Side-chain changes in a nanobody against a response regulator receiver domain

The target is a response regulator receiver domain-containing protein from Sphingobacteriaceae.

Target sequence: MEKIIYVVEDNIDISELIIIILKDAGFQVNAAATVDGFYKLLETRMPDLILLDIMLPDGNGVEVCNDLKQKKAFRNVPLILMSAHAKMSVIARECPANDFIAKPFDIFELTDKVNVQLAS

Starting nanobody, numbered sequentially along the chain: QVQLVESGGGLVQPGGSLRLSCAASGFLFKYWAMNWVRQPPGKGLEWVSDISGDGGTPTYADSVEGRFTIIRDNDKKMVYLQMTSLKTEDTAVYYCARGTPGFPGGGNLDGLDYEGQGTQVTVSS

In silico complex, binder last:
């Protein structure tokens, strides 16, 4: 059974790279460039994992993480936050994300973190 | 902290009108479909109406269509149920509830989150 990953990233080059990496690893991938687009994706289907950028043009990924994790249906859906900044330890205290990944990322780090979250 | 506070219920005669309110806080209100659900005396929950996050797609149970109108105000984080032509069978505790993605409207109680105490509507001569 193929796992579906939702990717929320406004930089089209980074988004396309993530999509290629994850599809090559055997995942189904749907992507949004905005918070609005992400919530529209959610209306159609629940993802198996969410990969979410903190800095989005119409909102903050930490706020989205908190919003989703308050709902029972999302408590068991792994959410990985992406950040370009070294302040990930501060961000980790502010939201119940399952993991974090720094940008720029290592291809193998991305797939490893996704696989770890989906195995649990 | 998610909170949903229902109000506006009361005692009304058959044929009367009433407007229920639901004040929401603690979540990104505009992104979530909102629902009205009721519990008649001695019965289980019955779905009444829902409205999409953008307010553009209201749906209704057959028993209330044409009589009830669901309205949302995303700026005020409010959901309303305007009830007209009320009948004795509309007597119930009314709850508002936050929907879950993947459960489009049209009568599905699964995935609704209830946080409030509800508001009593009694339709009696």
């Amino acid at each position: 059974m193929e796992k579906i990953i939702y990717v929320v990233e406004d930089n089209i080059d980074i988004s396309e790279l993530i999509i290629i990496i994850l599809k090559d690893a055997g995942f189904q991938v749907n992507a949004a460039a905005t918070v609005d687009g992400f919530y529209k994706l959610l209306e159609t289907r629940m993802p198996d994992l969410i990969l979410l950028d903190i800095m989005l043009p119409d909102g903050n990924g930490v706020e989205v993480c908190n919003d989703l994790k308050q709902k029972k249906a999302f408590r068991n859906v792994p959410l990985i936050l992406m950040s370009a900044h070294a302040k990930m330890s501060v961000i980790a205290r502010e939201c119940p994300a399952n993991d974090f990944i720094a940008k720029p990322f290592d291809i193998f780090e991305l797939t490893d973190k996704v696989n770890v979250q989906l195995a649990s | 902290q998610v909170q949903l506070v229902e109000s506006g219920g009361g005692l009304v005669q058959p044929g009367g009108s009433l407007r229920l309110s639901c004040a929401a806080s603690g979540f990104l209100f505009k992104y979530w479909a909102m629902n009205w659900v009721r519990q008649p005396p001695g019965k289980g929950l019955e779905w009444v109406s829902d409205i999409s996050g953008d307010g553009g797609t209201p749906t209704y149970a057959d028993s209330v269509e044409g009589r009830f109108t669901i309205i949302r105000d995303n700026d005020k984080k409010m959901v309303y149920l305007q009830m007209t032509s009320l009948k004795t069978e509309d007597t119930a505790v009314y709850y508002c509830a936050r929907g879950t993605p993947g459960f489009p409207g049209g009568g599905n109680l699964d995935g609704l989150d209830y946080e409030g105490q509800g508001t009593q509507v009694t339709v009696s001569s």

Every structure and every shift in binding described here comes from prediction, not measurement.

1. Problem: What does P101G, in the binder's CDR3 loop, do to the starting design? Solution: It is predicted to be harmless, ranking about the same, and the start remains the reference. P101 rests against target L42, whereas glycine makes no lasting contact, and binder T100 also lets go of target K71. Binder R98 gains a hydrogen bond to target Q70, which may offset these losses.

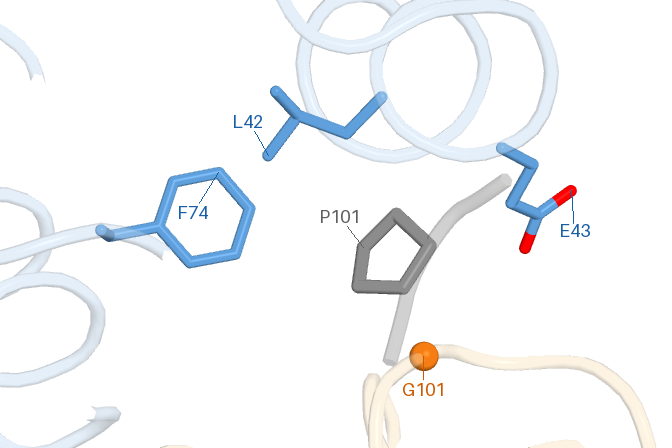
P101G beside target L42, E43 and F74, with the old side chain in gray, the new one in orange and target residues in blue. Here and below, any dashes link polar atoms that lie close in one sampled model; only those that persist from model to model count as bonds in the text.

2. Problem: How does Y31A, in CDR1, compare with the reference? Solution: It ranks far worse and is dropped. Y31 lies against V35, D36 and Y39 on a target helix and hydrogen-bonds to D36. The alanine variant cannot be placed reliably on the target, plausibly because a methyl group replaces neither the broad ring nor its hydroxyl.

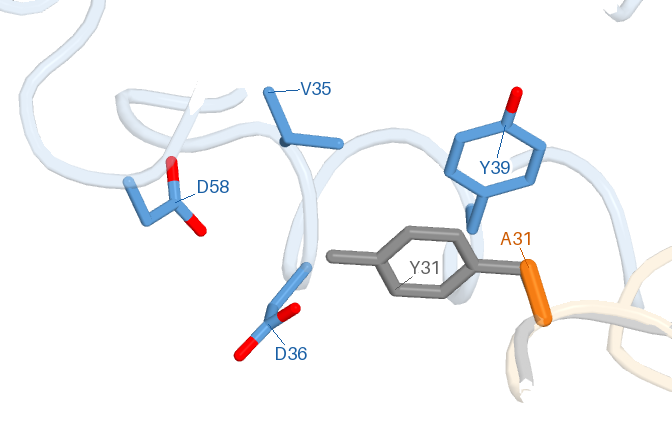
Y31A, with the variant laid onto the reference pose, near target V35, D36 and Y39.

3. Problem: What happens with P101W? Solution: Predicted affinity falls, so proline stays. The reference has a compact ring against target L42, while the variant has no dependable binding pose. Tryptophan may be too bulky for a site that accepts proline or glycine.

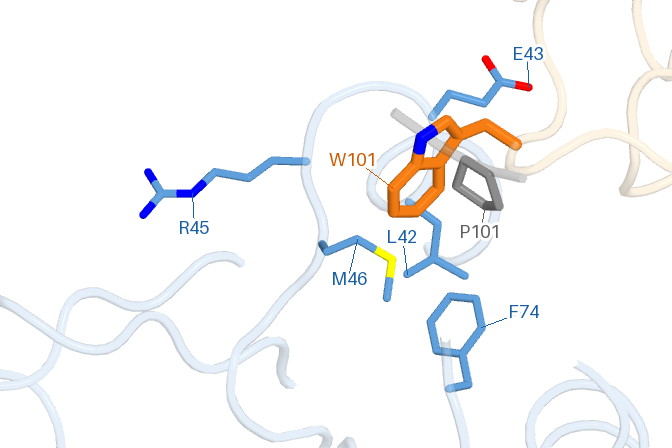
P101W, with the variant laid onto the reference pose, near target L42, E43, M46 and F74.

4. Problem: How does the CDR1 change L28H fare? Solution: It is predicted to impair binding severely and is not kept. L28 fits against target Y39 and D67, and its backbone hydrogen-bonds to D67. With histidine the pose becomes uncertain, suggesting that a flat, polar ring is a poor substitute for leucine's branched hydrocarbon.

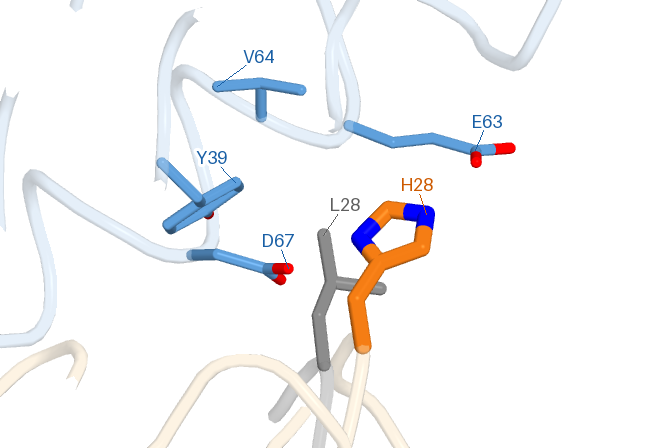
L28H among target Y39, E63, V64 and D67.

5. Problem: What is the effect of W32P, also in CDR1? Solution: The predicted effect is strongly negative, and W32 stays. Tryptophan nestles among target Y39, D67, L68, K71 and F74, with a hydrogen bond to D67. No convincing complex emerges for proline, which offers much less surface, cannot donate a hydrogen bond and may distort the loop.

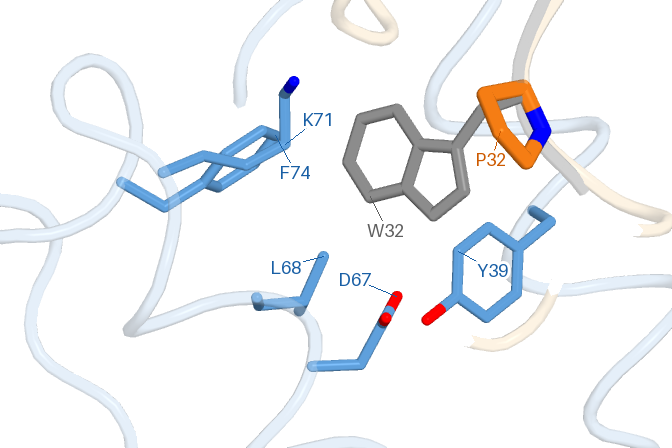
W32P with target Y39, D67, L68, K71 and F74.

6. Problem: Where does L28K rank? Solution: It ranks worse than the reference and is set aside. Leucine's fit against target Y39 and D67 gives way to an uncertain pose. Lysine might seem a natural partner for the acidic D67, but nonpolar packing appears to matter more here than an opposite charge.

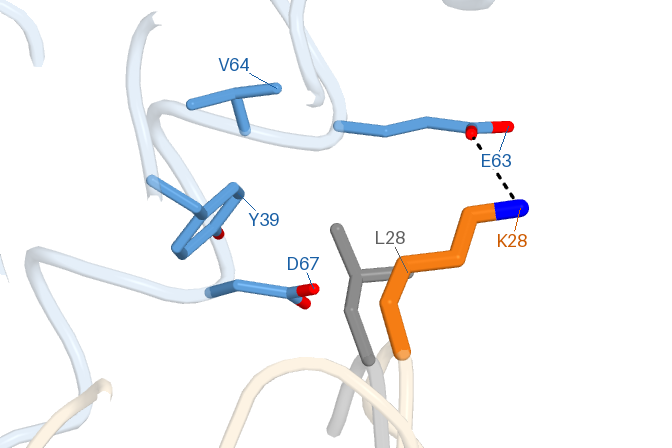
L28K near target Y39, E63, V64 and D67.

7. Problem: What does Y31I do? Solution: Predicted affinity falls sharply, and tyrosine is retained. As with alanine, no trustworthy pose replaces the one in which Y31 covers target V35, D36 and Y39. Hydrophobicity alone seems insufficient, though these rounds cannot separate the value of the aromatic ring from that of the hydrogen bond to D36.

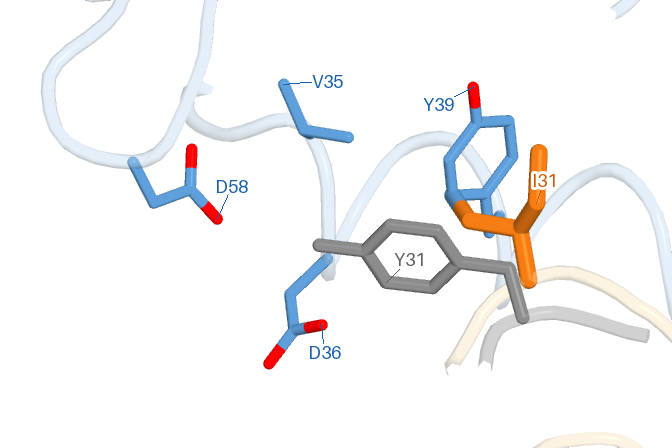
Y31I beside target V35, D36, Y39 and D58.

8. Problem: How does G111Q, late in CDR3, affect the design? Solution: It ranks better and becomes the reference. Both glycine and glutamine hydrogen-bond to target K71 through the backbone, and binder T100 loses its contacts with that lysine. The contacts do not explain the gain. One possibility is that replacing a flexible glycine steadies the loop.

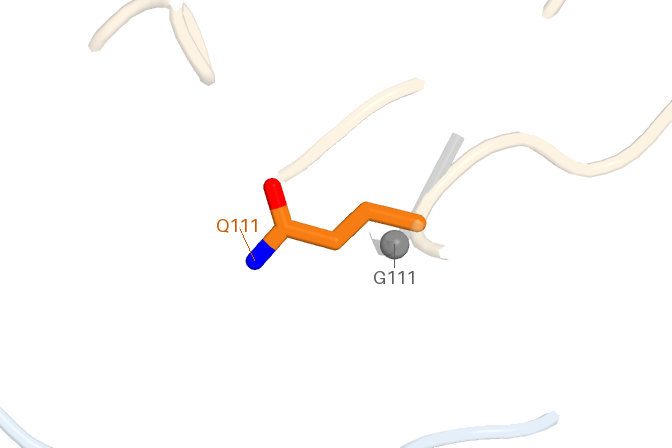
G111Q, with no target residue close enough to be drawn.

9. Problem: What follows from G26P, at the start of CDR1? Solution: It is predicted to be harmful and is not carried forward. The backbone of G26 hydrogen-bonds to target Q70, which proline only grazes. Proline's ring restricts the backbone and may rule out the shape that this bond needs.

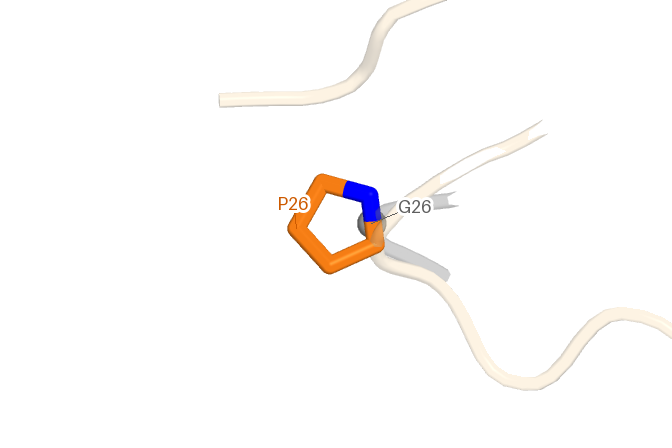
G26P, with no target residue near enough to appear.

10. Problem: How does D113W, near the end of CDR3, compare? Solution: It ranks far worse, so aspartate stays. D113 sits against target K71 and forms a salt bridge with it, whereas tryptophan merely brushes Q70 and K71. Binder V2 and R98 also lose their packing against target Q70 and K71, respectively. A new salt bridge from binder K30 to target D36 and a hydrogen bond from R98 to Q70 do not compensate, suggesting that K71 needs its acidic partner.

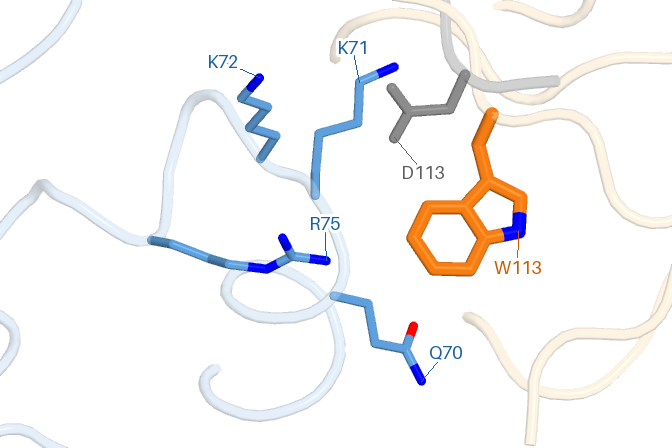
D113W with target Q70, K71, K72 and R75.

11. Problem: What is the result of L28N? Solution: Predicted affinity falls steeply, and the change is dropped. Asparagine keeps the backbone hydrogen bond to target D67 but loses leucine's packing, which in this reference covers target Y39, V64 and D67. D67 also loses its hydrogen bond with binder W32 and its salt bridge with binder R98, while binder G26 loses its bond to target Q70. Leucine probably helps seat the surrounding interface.

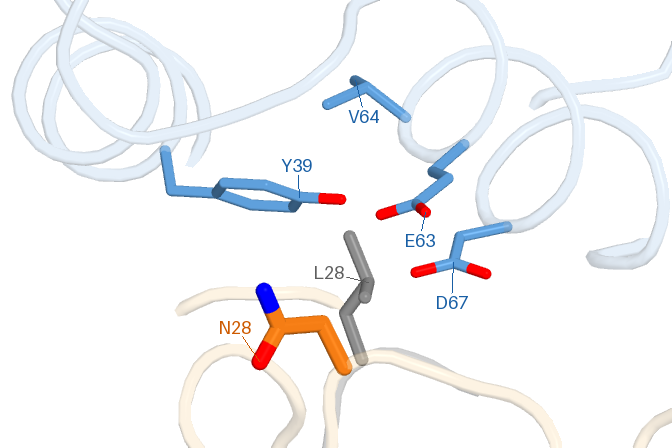
L28N beside target Y39, E63, V64 and D67.

12. Problem: What does G102N do in CDR3? Solution: It is predicted to improve binding and joins G111Q in the reference. Glycine hardly reaches target E43. Asparagine lies against it and hydrogen-bonds both to E43 and to the backbone of target Y39. A neutral amide suits such partners, and these bonds apparently outweigh the loss of a backbone hydrogen bond from binder R98 to target K71.

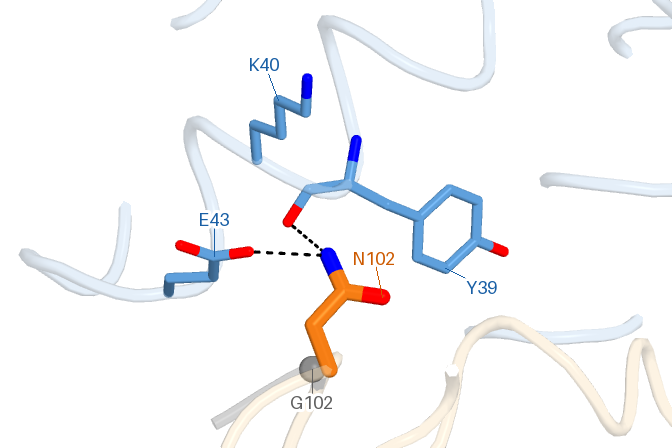
G102N near target Y39, K40 and E43.

13. Problem: How does the neighboring change F103L fare? Solution: Predicted affinity rises, making G111Q+G102N+F103L the reference. Phenylalanine and leucine both lean on target E43, so the contacts leave the improvement unexplained. The smaller side chain may simply fit more comfortably there.

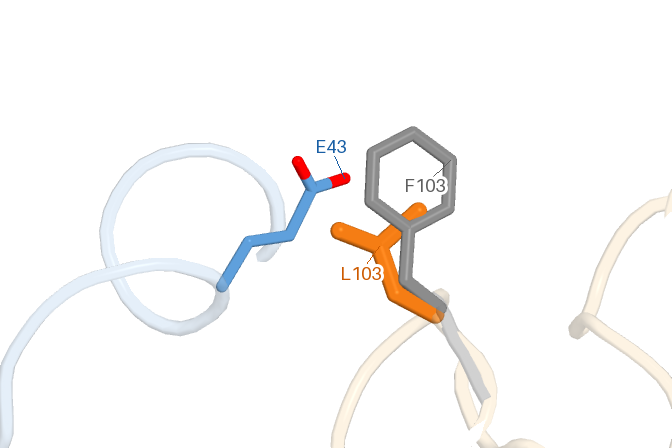
F103L next to target E43.

14. Problem: What does P101L do to this reference? Solution: It is predicted to be very harmful, and proline stays. Leucine keeps proline's contacts with target L42 and F74 and adds Y39, but binder N102 loses its bond to the Y39 backbone, L103 leaves target E43, and V2 loses its backbone bond to target Q70. Binder R98 also comes close to the like-charged target K71. New links from binder K30 to target D36 and binder G99 to K71 do not make up the difference. A larger residue here seems to displace its neighbors.

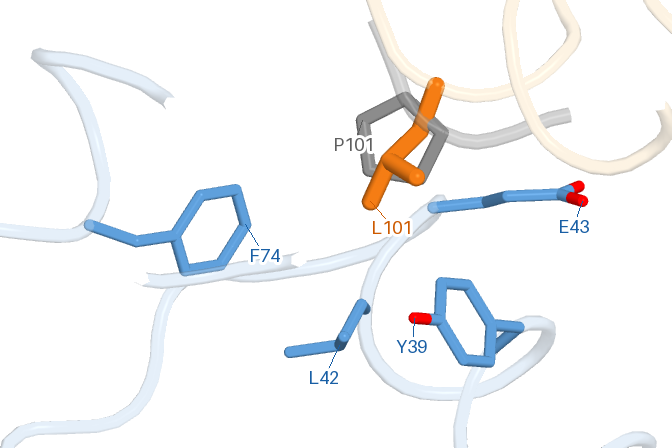
P101L among target Y39, L42, E43 and F74.

15. Problem: Where does N102D rank? Solution: It ranks far worse, so asparagine is kept. Aspartate still touches target E43, but the hydrogen bonds to E43 and the Y39 backbone vanish. Binder L103 also slips off E43, and binder V2 loses its backbone bond to target Q70. The two side chains are similar in shape, so the likely cause is trading a hydrogen-bond donor for a negative charge beside a glutamate.

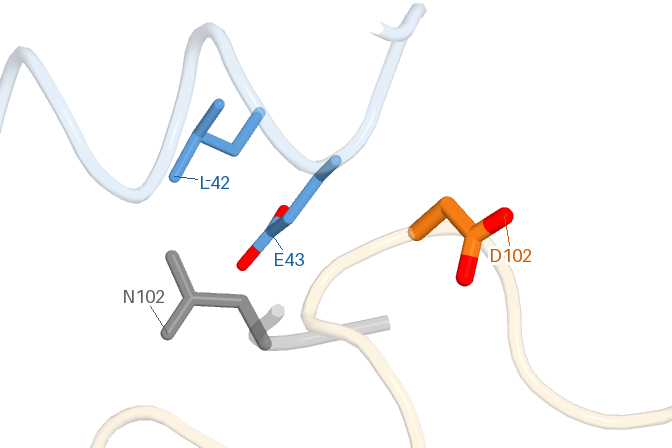
N102D, with the old binder laid onto the new pose, near target L42 and E43.

16. Problem: What is the effect of L28Y? Solution: The predicted effect is large and negative, leaving the reference unchanged. Tyrosine retains contact with target V64 and the backbone bond to D67, and adds hydrogen bonds to target E63 and the N60 backbone, while binder G99 gains one to target K71. However, leucine's packing against target Y39 and D67 is lost, along with the hydrogen bonds that binder G26, Y31 and W32 make to the target. The new bonds appear to come at the cost of CDR1's overall fit.

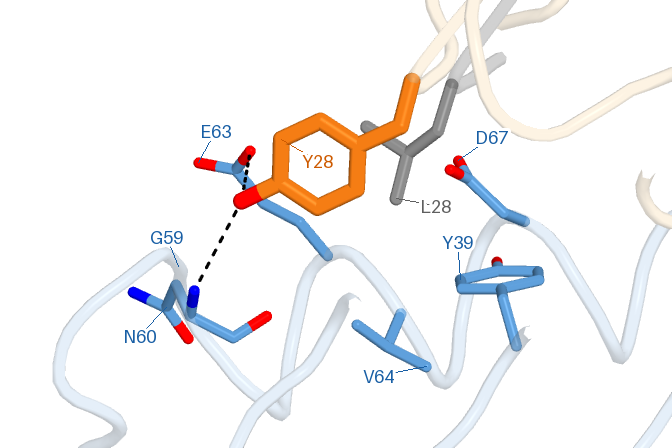
L28Y with target Y39, N60, E63, V64 and D67.

The best design is G102N+F103L+G111Q, which ranks far better than the start and has a confidently predicted interface.

Final sequence: QVQLVESGGGLVQPGGSLRLSCAASGFLFKYWAMNWVRQPPGKGLEWVSDISGDGGTPTYADSVEGRFTIIRDNDKKMVYLQMTSLKTEDTAVYYCARGTPNLPGGGNLDQLDYEGQGTQVTVSS

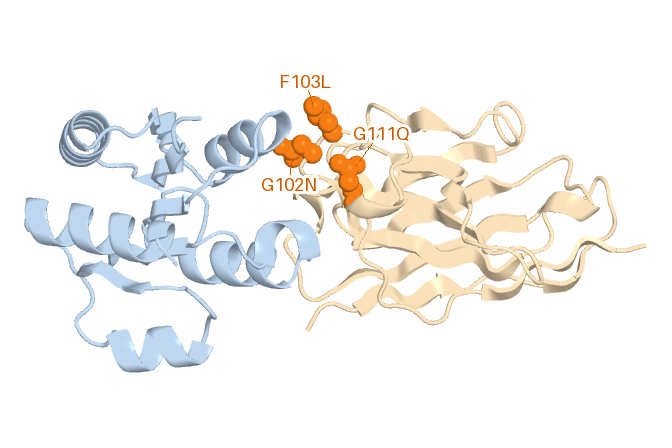
The whole final complex, with the target in pale blue, the binder in pale orange and the side chains changed by G102N+F103L+G111Q as orange spheres.

The predictions favor a binder that covers the target's helical surface around Y39 and supplies polar partners for D36, E43, D67, Q70 and K71. In CDR1, this means leucine at 28 for nonpolar packing, tyrosine at 31 and tryptophan at 32 for rings that both pack and hydrogen-bond, and glycine over proline at 26. In CDR3, they favor a small residue at 101, a neutral hydrogen-bond donor at 102 and an acid at 113 facing target K71. Binder R98, which is never varied, pairs with target D67. Leucine at 103 and glutamine at 111 are also preferred, for less clear reasons. The predictions argue against bulk at 101, a negative charge beside target E43, removing the aromatic side chains at 31 and 32, and adding contacts that cost neighboring residues their own.